# Nanobody variants against a molybdopterin synthase sulfur carrier subunit

The target, the molybdopterin synthase sulfur carrier subunit from Pseudomonadota: MARVILTRSFADLYAKGQVEHDVPGLRVRHLVRVLDERFPGIGRYLEDGVAVAIDGVMHQNAFLEEVGLNSEVCFMPAIEGG

The starting nanobody (VHH): EVQLVESGGGLVQPGGSLTLSCAASGSRVSIELNAWYRQAPGKKRELVAGILDKLIAAYMDSVKGRFTISRDNAKNSVYLQMNSLRAEDTAVYYCAAKGFYWNGKSWTYWGQGTLVTVSS

Co-folded model of the target and the binder:
């Protein structure tokens, strides 16, 4: 399972305060789907405007990126340029 | 209102190092994410590195191993240590900060940029 890490505020608002999650999936999009099933409504915040760190490497369009069986995956809301 | 001021840019030779600083000032709100972006001439602005709180740093693959992002919460400052600089790192570097209000509404602030030139 991937180890998914959310921001503190996302965890407090949408994941009942749980920052770290063990999530099955072979791609980032699978992780988002499972999380949205567990916490309805979180998926849209994880799909749009995010940069995803997979094992310390940042991906700005990560939705289809593969994840390892024990990858650490952090969702970082993207900061768009002005 | 939060204001971000970058400093530390300049001219450096390939292989050299620079440290960029980003000081936050103004009304205090909770910053969850700090990031550095860069924009080279004729290119779109691109993400370079991000740090979630003090704990989790991540980097674009092109800079991983050479750049280090860090945050000093006591000074409301974020740093980008750039080592082994290459000509391709030449750009205006922007600091950005993102946070959320208690109601889930987000906010984003940008600095004005600091120029880094890597040239022989």
């Amino acid at each position: 399972m991937a180890r998914v890490i959310l921001t503190r505020s996302f965890a407090d608002l949408y994941a009942k305060g749980q920052v770290e999650h063990d999530v099955p999936g072979l791609r980032v999009r699978h992780l988002v789907r499972v999380l949205d099933e567990r916490f309805p409504g979180i998926g849209r915040y994880l799909e749009d405007g995010v940069a995803v760190a997979i094992d310390g490497v940042m991906h700005q369009n990560a939705f289809l990126e593969e994840v390892g069986l024990n990858s650490e995956v952090c969702f970082m809301p993207a900061i768009e340029g002005g | 209102e939060v204001q971000l001021v970058e400093s530390g840019g300049g001219l450096v030779q390939p292989g050299g190092s620079l440290t960029l600083s980003c000081a936050a000032s103004g009304s205090r709100v909770s910053i969850e994410l700090n990031a550095w972006y860069r924009q080279a001439p004729g290119k779109k602005r691109e993400l370079v590195a991000g740090i979630l709180d003090k704990l989790i740093a991540a980097y674009m693959d092109s800079v991983k191993g050479r750049f280090t992002i860090s945050r000093d919460n006591a000074k409301n400052s974020v740093y980008l240590q750039m080592n082994s600089l290459r000509a391709e790192d030449t750009a205006v570097y922007y600091c950005a900060a993102k946070g959320f209000y208690w109601n889930g509404k987000s906010w984003t602030y940008w600095g004005q940029g600091t120029l880094v030139t890597v040239s022989s």

The site on the target covered a largely nonpolar strand surface (I5, M58, C74, M76), a helix bearing S9 and F10, and the tail from P77 onward. Numbering is sequential along each chain and follows no antibody scheme. Each verdict on binding was computed from predicted structures, with nothing measured. Every step mutated the template, meaning the best binder up to that point.

## The target's tail and strand surface

Step 1 combined L33M in CDR1, Y59K in CDR2 and A96L in CDR3, and the modelled interaction became far weaker. In the template, binder L33 lay against target M76, P77 and I79, binder A96 also met I79, and binder Y59 paired its backbone with target G56 and M58. The variant could not be placed reliably. Crowding around I79 was one possible cause, but no single mutation could be blamed.

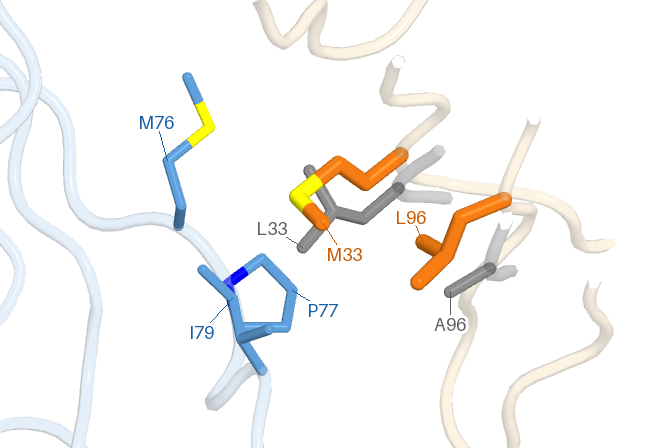
L33M and A96L beside target M76, P77 and I79, with old side chains in gray, new ones in orange and target residues in blue. The close-ups each come from a single predicted structure, whose polar contacts are dashed; the description keeps to bonds found in a majority of the models.

Step 2, L52I in CDR2, left the modelled interaction about the same. Isoleucine kept leucine's contact with target T7 and added target M76, while binder M60 came away from target M58. Either nonpolar isomer seemed to fit, and the template kept L52.

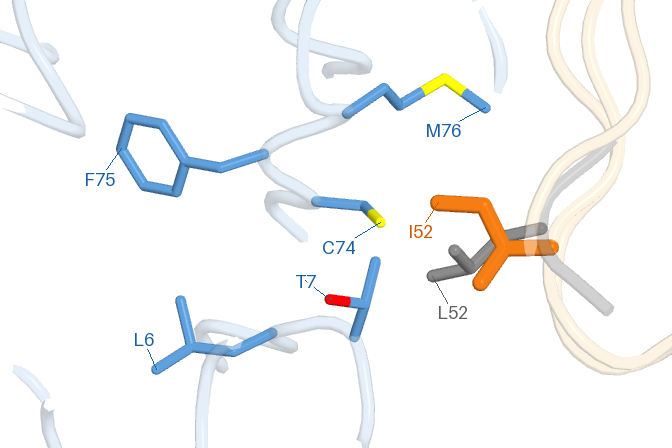
L52I with target T7, C74 and M76.

Step 3 made E32Y in CDR1 with K98I and W102M in CDR3, a set the calculation strongly disfavored. Binder E32 had hydrogen-bonded to the side chain and backbone of target S9, binder K98 had rested on target P77 and I79, and binder W102 had only grazed target L13. No dependable binding mode emerged. Losing a carboxylate suited to the polar groups of S9 may have contributed.

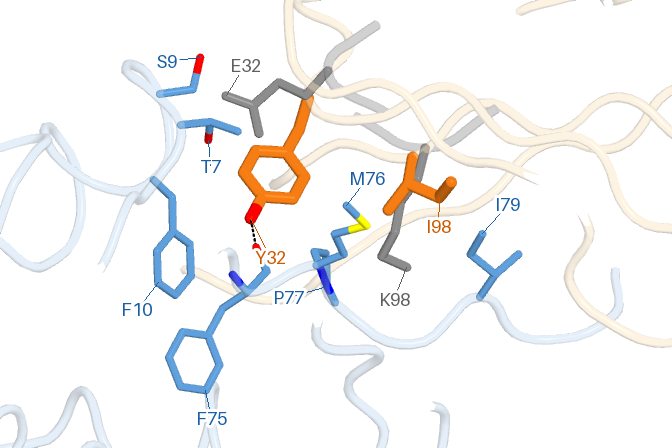
E32Y and K98I near target S9, P77 and I79.

With L33S and K98F in step 4, the modelled interaction again got much weaker. Both original side chains had covered target P77 and I79, and the variant's position was uncertain. Serine offers little nonpolar surface, and a rigid phenyl ring cannot bend along the tail as lysine can, so either change could have spoiled the fit.

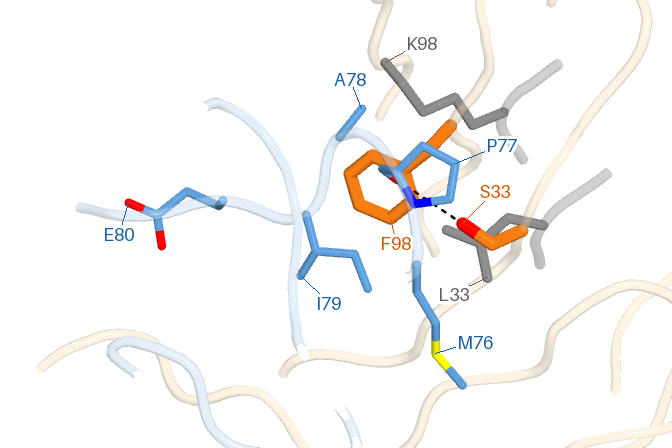
L33S and K98F around target M76, P77 and I79.

Step 5 paired E32Y with K98W and was heavily disfavored by the calculation. Bulky aromatics replaced the charged residues that had met target S9 and the tail, and the model gave no trustworthy arrangement. The resemblance to step 3 suggested that at least one of these binder positions was sensitive, without showing which.

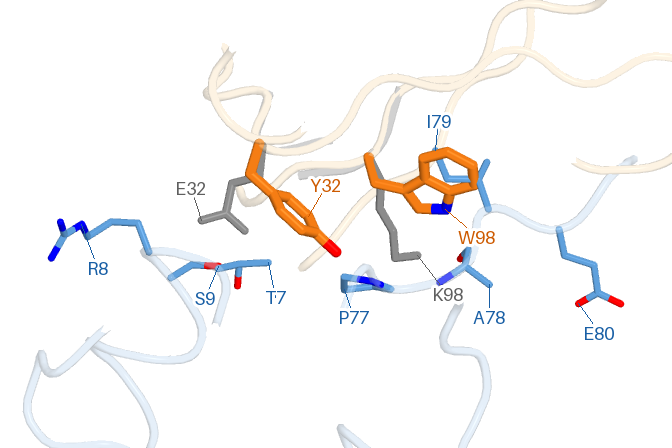
E32Y and K98W, laid onto the template's pose, near target S9, P77 and I79.

## The edge of the target's sheet

Step 6 tested Y59R alone, and the modelled interaction weakened. Binder Y59 had made main-chain hydrogen bonds with target G56 and M58, whereas the arginine variant had no reliable placement. Arginine has the same backbone groups, so those contacts did not explain the loss. Perhaps the ring helped hold this stretch of CDR2 in shape.

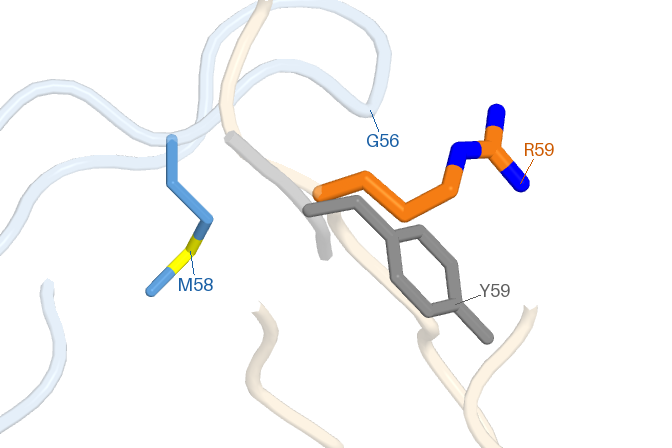
Y59R beside target G56 and M58.

In step 7, E32T came with A57T and A58T in CDR2, and the calculation disfavored them by a wide margin. Binder A57 had only brushed target G56, but binder A58 had sat against target G56 and M58. The new complex was too uncertain to read. A branched threonine might have crowded the neighboring backbone pairing, while T32 lacked glutamate's reach toward target S9.

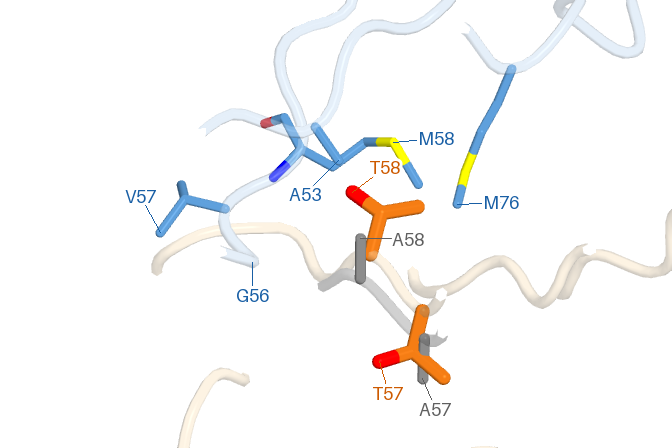
A57T and A58T, laid onto the template's pose, near target A53, G56 and M58.

## The strand face and the neighboring tail

Step 8 introduced I56T in CDR2 and W102P in CDR3, with no real change in the modelled interaction. Binder I56 had packed against target I5 and C74, whereas threonine only skimmed target I5, E72 and M76. The proline made no lasting contact. Binder L52 moved from target T7 to C74 and M76, binder K54 gained a salt bridge to target E20, and binder L47 left target Q60. These gains and losses may have cancelled, and neither mutation was kept.

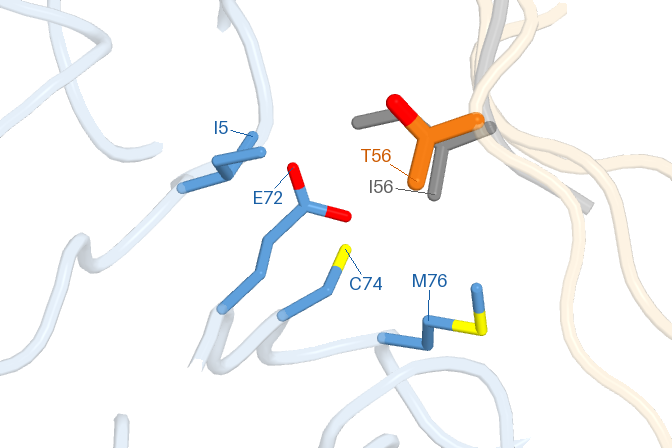
I56T with target I5, E72, C74 and M76.

L33A and K98W, in step 9, made the modelled interaction far weaker. As in step 4, two binder residues that had covered target P77 and I79 were replaced, and no convincing complex resulted. A larger side chain at 98 apparently could not make up for a smaller one at 33.

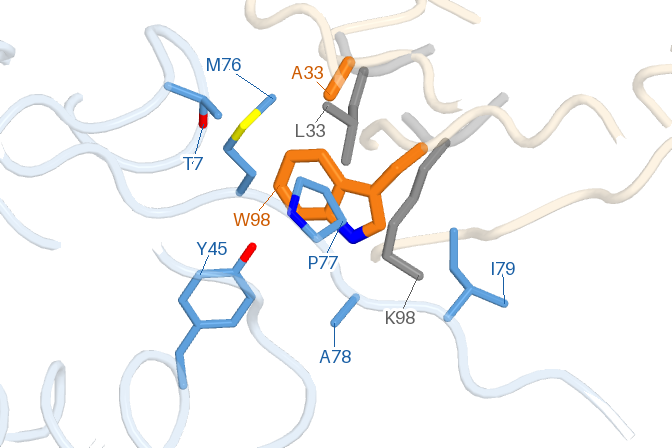
L33A and K98W near target M76, P77 and I79.

Step 10 joined E32W and A35F in CDR1 to F100L in CDR3, and the calculation strongly disfavored the result. Binder E32 had bonded to target S9, binder A35 had lain just within reach of target I79, and binder F100 had contacted target S9, F10 and P77. With no credible placement for the variant, lost hydrogen bonds, added bulk and the missing F100 ring all remained possible causes.

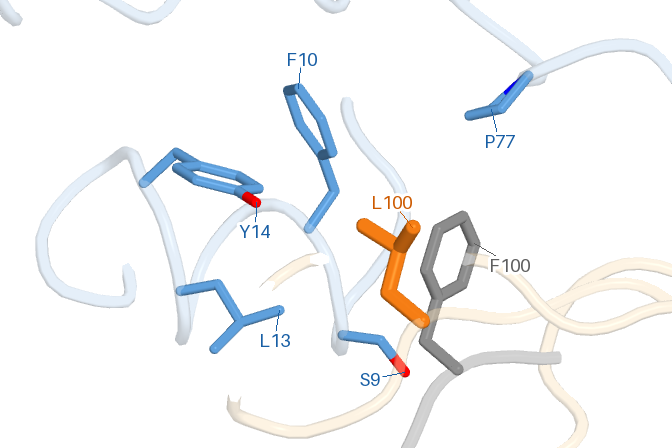
F100L among target S9, F10, L13 and P77.

Step 11 made I56H alone, and the modelled interaction got stronger. Histidine preserved the packing on target I5 and C74 and added a hydrogen bond to target E72. Its ring probably suited this boundary between nonpolar surface and an acid, since it could both pack and donate a hydrogen bond. Elsewhere, binder E32 gained a hydrogen bond to target T7 and binder K98 gained one to the backbone of target A78, while binder L47 lost target Q60. This variant replaced the starting design as the template.

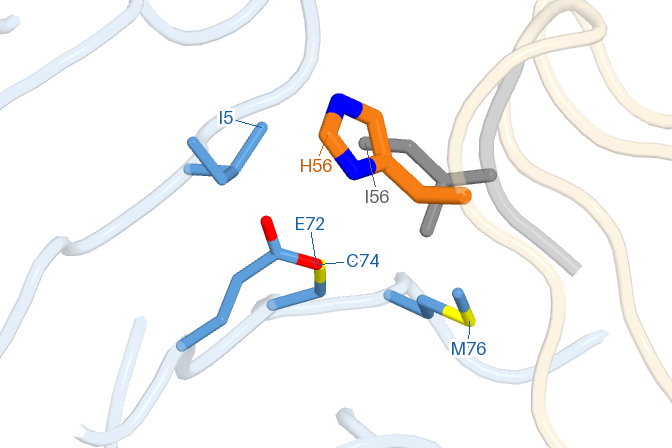
I56H with target I5, E72, C74 and M76.

Step 12 brought V29S and L33Y in CDR1 together with N103G in CDR3, and the calculation favored them. In this template binder L33 touched target M76 and I79, and tyrosine covered P77 as well. Binder A58 also picked up target M76, and binder T108 settled onto target I79. Binder position 29 had no persistent contact before or after, and 103 stayed at the fringe of target L13. The broader ring at 33 was thus a plausible source of the gain, though it was not tested alone. All three mutations were carried forward.

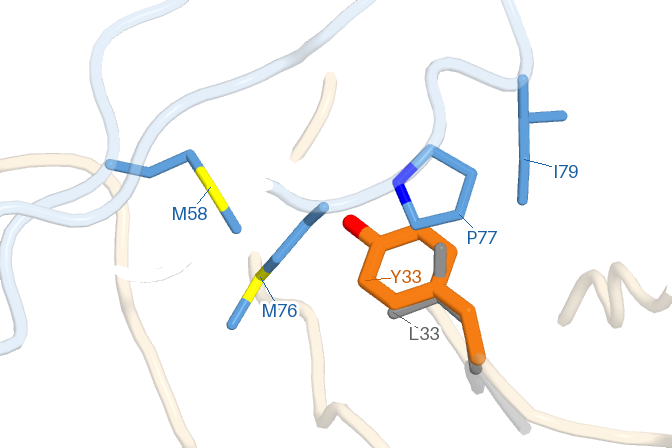
L33Y beside target M58, M76, P77 and I79.

Y33T, A57L and G104F followed in step 13, leaving the modelled interaction much weaker. Threonine retained target P77 but gave up M76 and I79. Binder L57 merely brushed target G56, as alanine had, and F104 in CDR3 lost glycine's faint contact with target L13. The bond from binder H56 to target E72 disappeared too, as did binder M60's contact with target M58. Uncovering the nonpolar patch probably contributed, and the template stayed unchanged.

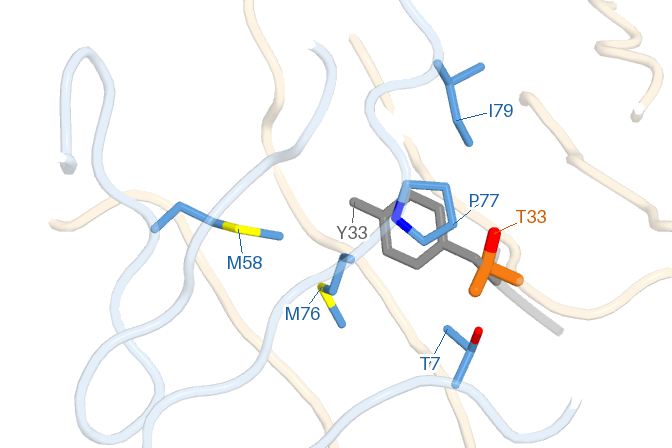
Y33T near target M76, P77 and I79.

Step 14 combined A58R, Y59D and F100E, which the calculation heavily disfavored. Binder A58 had nestled against target G56, M58 and M76, next to the backbone pairing of binder Y59, and binder F100 had lain on target S9 and P77. The model could not settle on a position for the variant. Putting charges into such close, mostly nonpolar surroundings was likely costly.

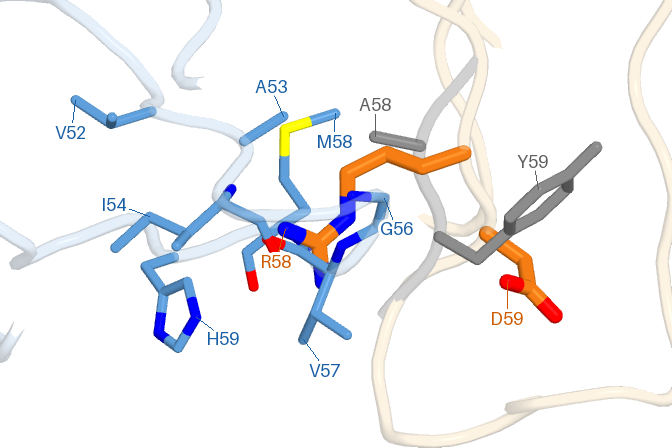
A58R and Y59D, laid onto the template's pose, near target A53, G56 and M58.

## CDR3 and the target's helix

Step 15 made G103N and G104V in CDR3, and the modelled interaction grew stronger. Both glycines had been at the margin of target L13. The restored asparagine packed against target F10 and Y14 and hydrogen-bonded to Y14, while valine only grazed L13 and Y14. Binder Y101 gained a backbone hydrogen bond with target S9 and packing on S9 and L13, although binder A96 left target I79. Because N103 had made little contact when followed by glycine, valine may have helped by restricting the loop's shape. The variant became the template.

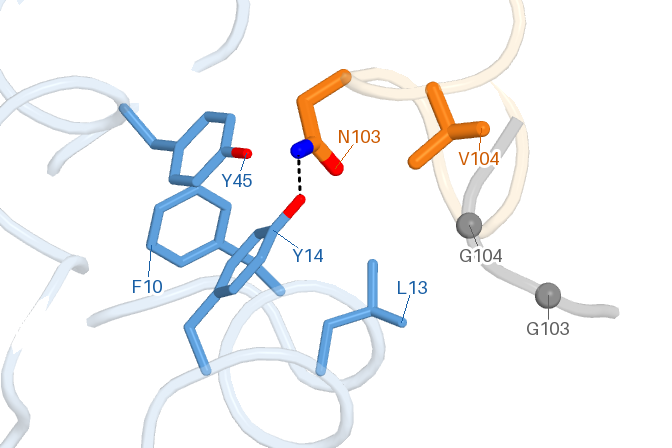
G103N and G104V near target F10, L13 and Y14, with the old binder laid onto the new pose.

Y101W and W102L, in step 16, were disfavored by the calculation. In this template binder W102 hydrogen-bonded to target T7 and packed among T7, F10, V50 and P77, but leucine held no stable contact. Tryptophan at 101 met target P77 in place of S9 and L13. Binder E32 also lost its bond to target T7, and binder N103 left target F10. The indole at 102, dispensable in step 8, may have mattered once it faced the target, although the paired mutation left that open.

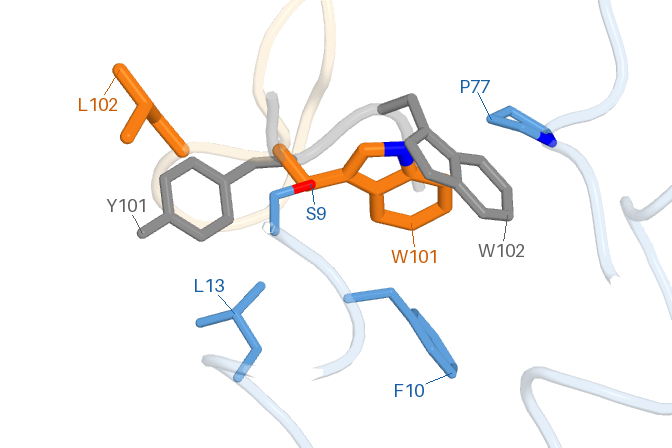
Y101W and W102L near target S9, F10, L13 and P77, with the old binder laid onto the new pose.

Step 17 tried Y33A, W102P and N103F on the same template and gave a weaker modelled interaction. Alanine kept only target P77, proline met target S9 and L13 instead of the tryptophan's partners, and phenylalanine touched L13 without asparagine's bond to target Y14. The binder shifted, bringing its K98, F100 and K105 to target S9, R8 and Y45, respectively. Those contacts apparently did not repay the losses, which included the hydrogen bonds from binder E32 to target T7 and from framework Y37 to the backbone of target I79.

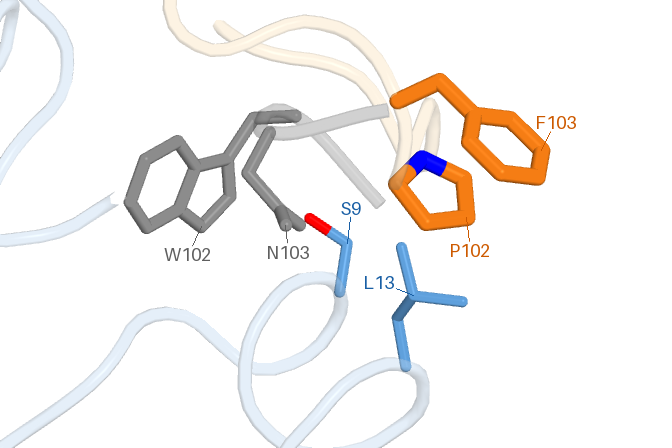
W102P and N103F near target S9 and L13, with the old binder laid onto the new pose.

## CDR2 and the target's strands

With A58L, Y101D and W102P in step 18, the modelled interaction became far weaker. Leucine kept alanine's contacts with target A53, M58 and M76 and exchanged G56 for C74. Neither binder D101 nor P102 stayed in contact with the target. Binder Y33 gained a hydrogen bond to the backbone of target P77, but framework Y37 lost its bond to target I79, and framework L47 and M60 left target Q60 and M58. Removing the CDR3 aromatics was a likely cost, and leucine may also have pushed the framework away.

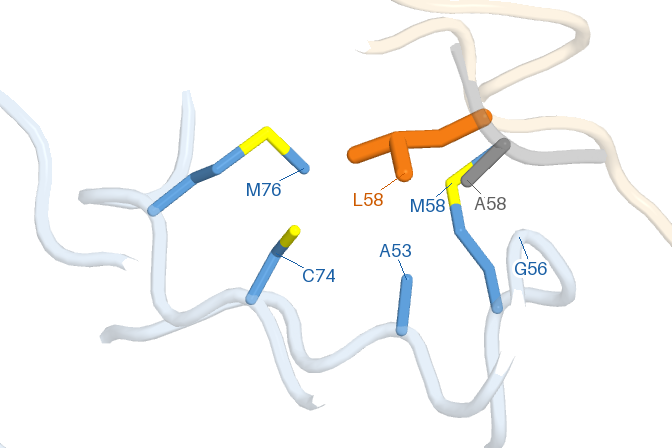
A58L among target A53, G56, M58, C74 and M76.

Step 19, H56M alone, was strongly disfavored by the calculation. Methionine touched target E72 without hydrogen-bonding to it and lost the packing on target I5 and C74. Binder A96 regained target I79, but binder Y101 lost its bond to target S9 and binder W102 left target T7. A flexible side chain with no donor seemed a poor substitute for histidine, though the local contacts did not explain the changes in CDR3. The template kept H56.

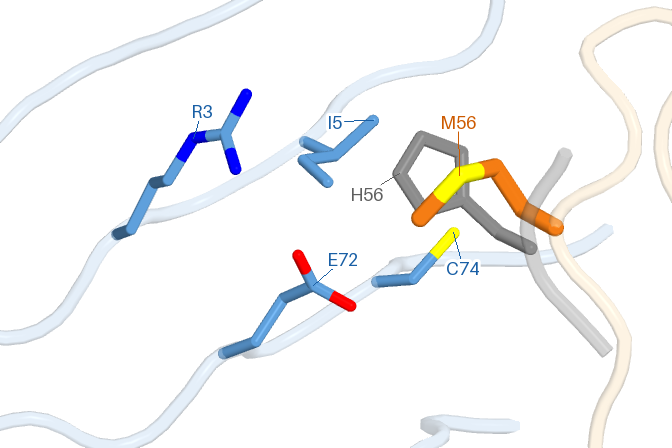
H56M with target R3, I5, E72 and C74.

## The whole interface

The best design was the template from step 15: EVQLVESGGGLVQPGGSLTLSCAASGSRSSIEYNAWYRQAPGKKRELVAGILDKLHAAYMDSVKGRFTISRDNAKNSVYLQMNSLRAEDTAVYYCAAKGFYWNVKSWTYWGQGTLVTVSS

It differed from the start by V29S, L33Y, I56H and G104V, with position 103 back at asparagine. Its modelled interaction was far stronger than the start's, and its interface was predicted with confidence.

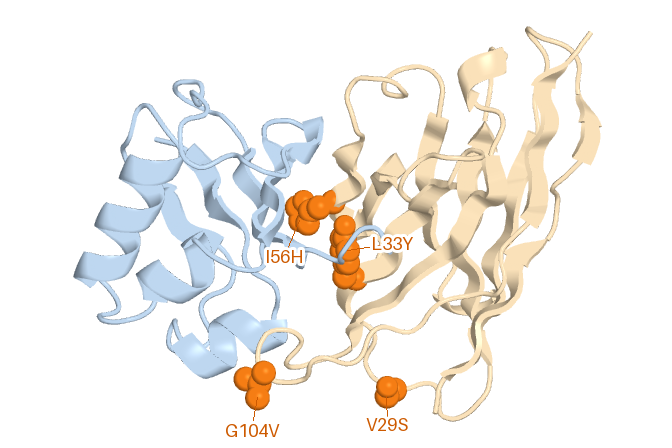
The final complex, with the target in pale blue, the binder in pale orange and the side chains that differ from the start as orange spheres.

On the target's strands, the predictions favored a side chain at binder 56 that could pack on target I5 and C74 while hydrogen-bonding to E72. Histidine there was the best-supported choice, having been tested by single mutations both into and out of it. Nearby, the favored designs kept a small A58 and a tyrosine at 59 for the backbone pairing with target G56 and M58, while binder 52 accepted leucine or isoleucine.

Around target M76, P77 and I79, the predictions favored broad cover from binder Y33 and K98, backed by Y37, T108 and W110. At the helix, they favored binder E32 as a hydrogen-bond acceptor for target T7 and S9, the aromatic run of binder F100, Y101 and W102, and binder N103, followed by valine, bonding to target Y14.

The calculation disfavored methionine at binder 56 and arginine at 59 on their own. From combined mutations, and so less certainly, it also argued against small residues at 33, replacing E32 or K98, adding bulk at 58, and placing acids at 59, 100 or 101.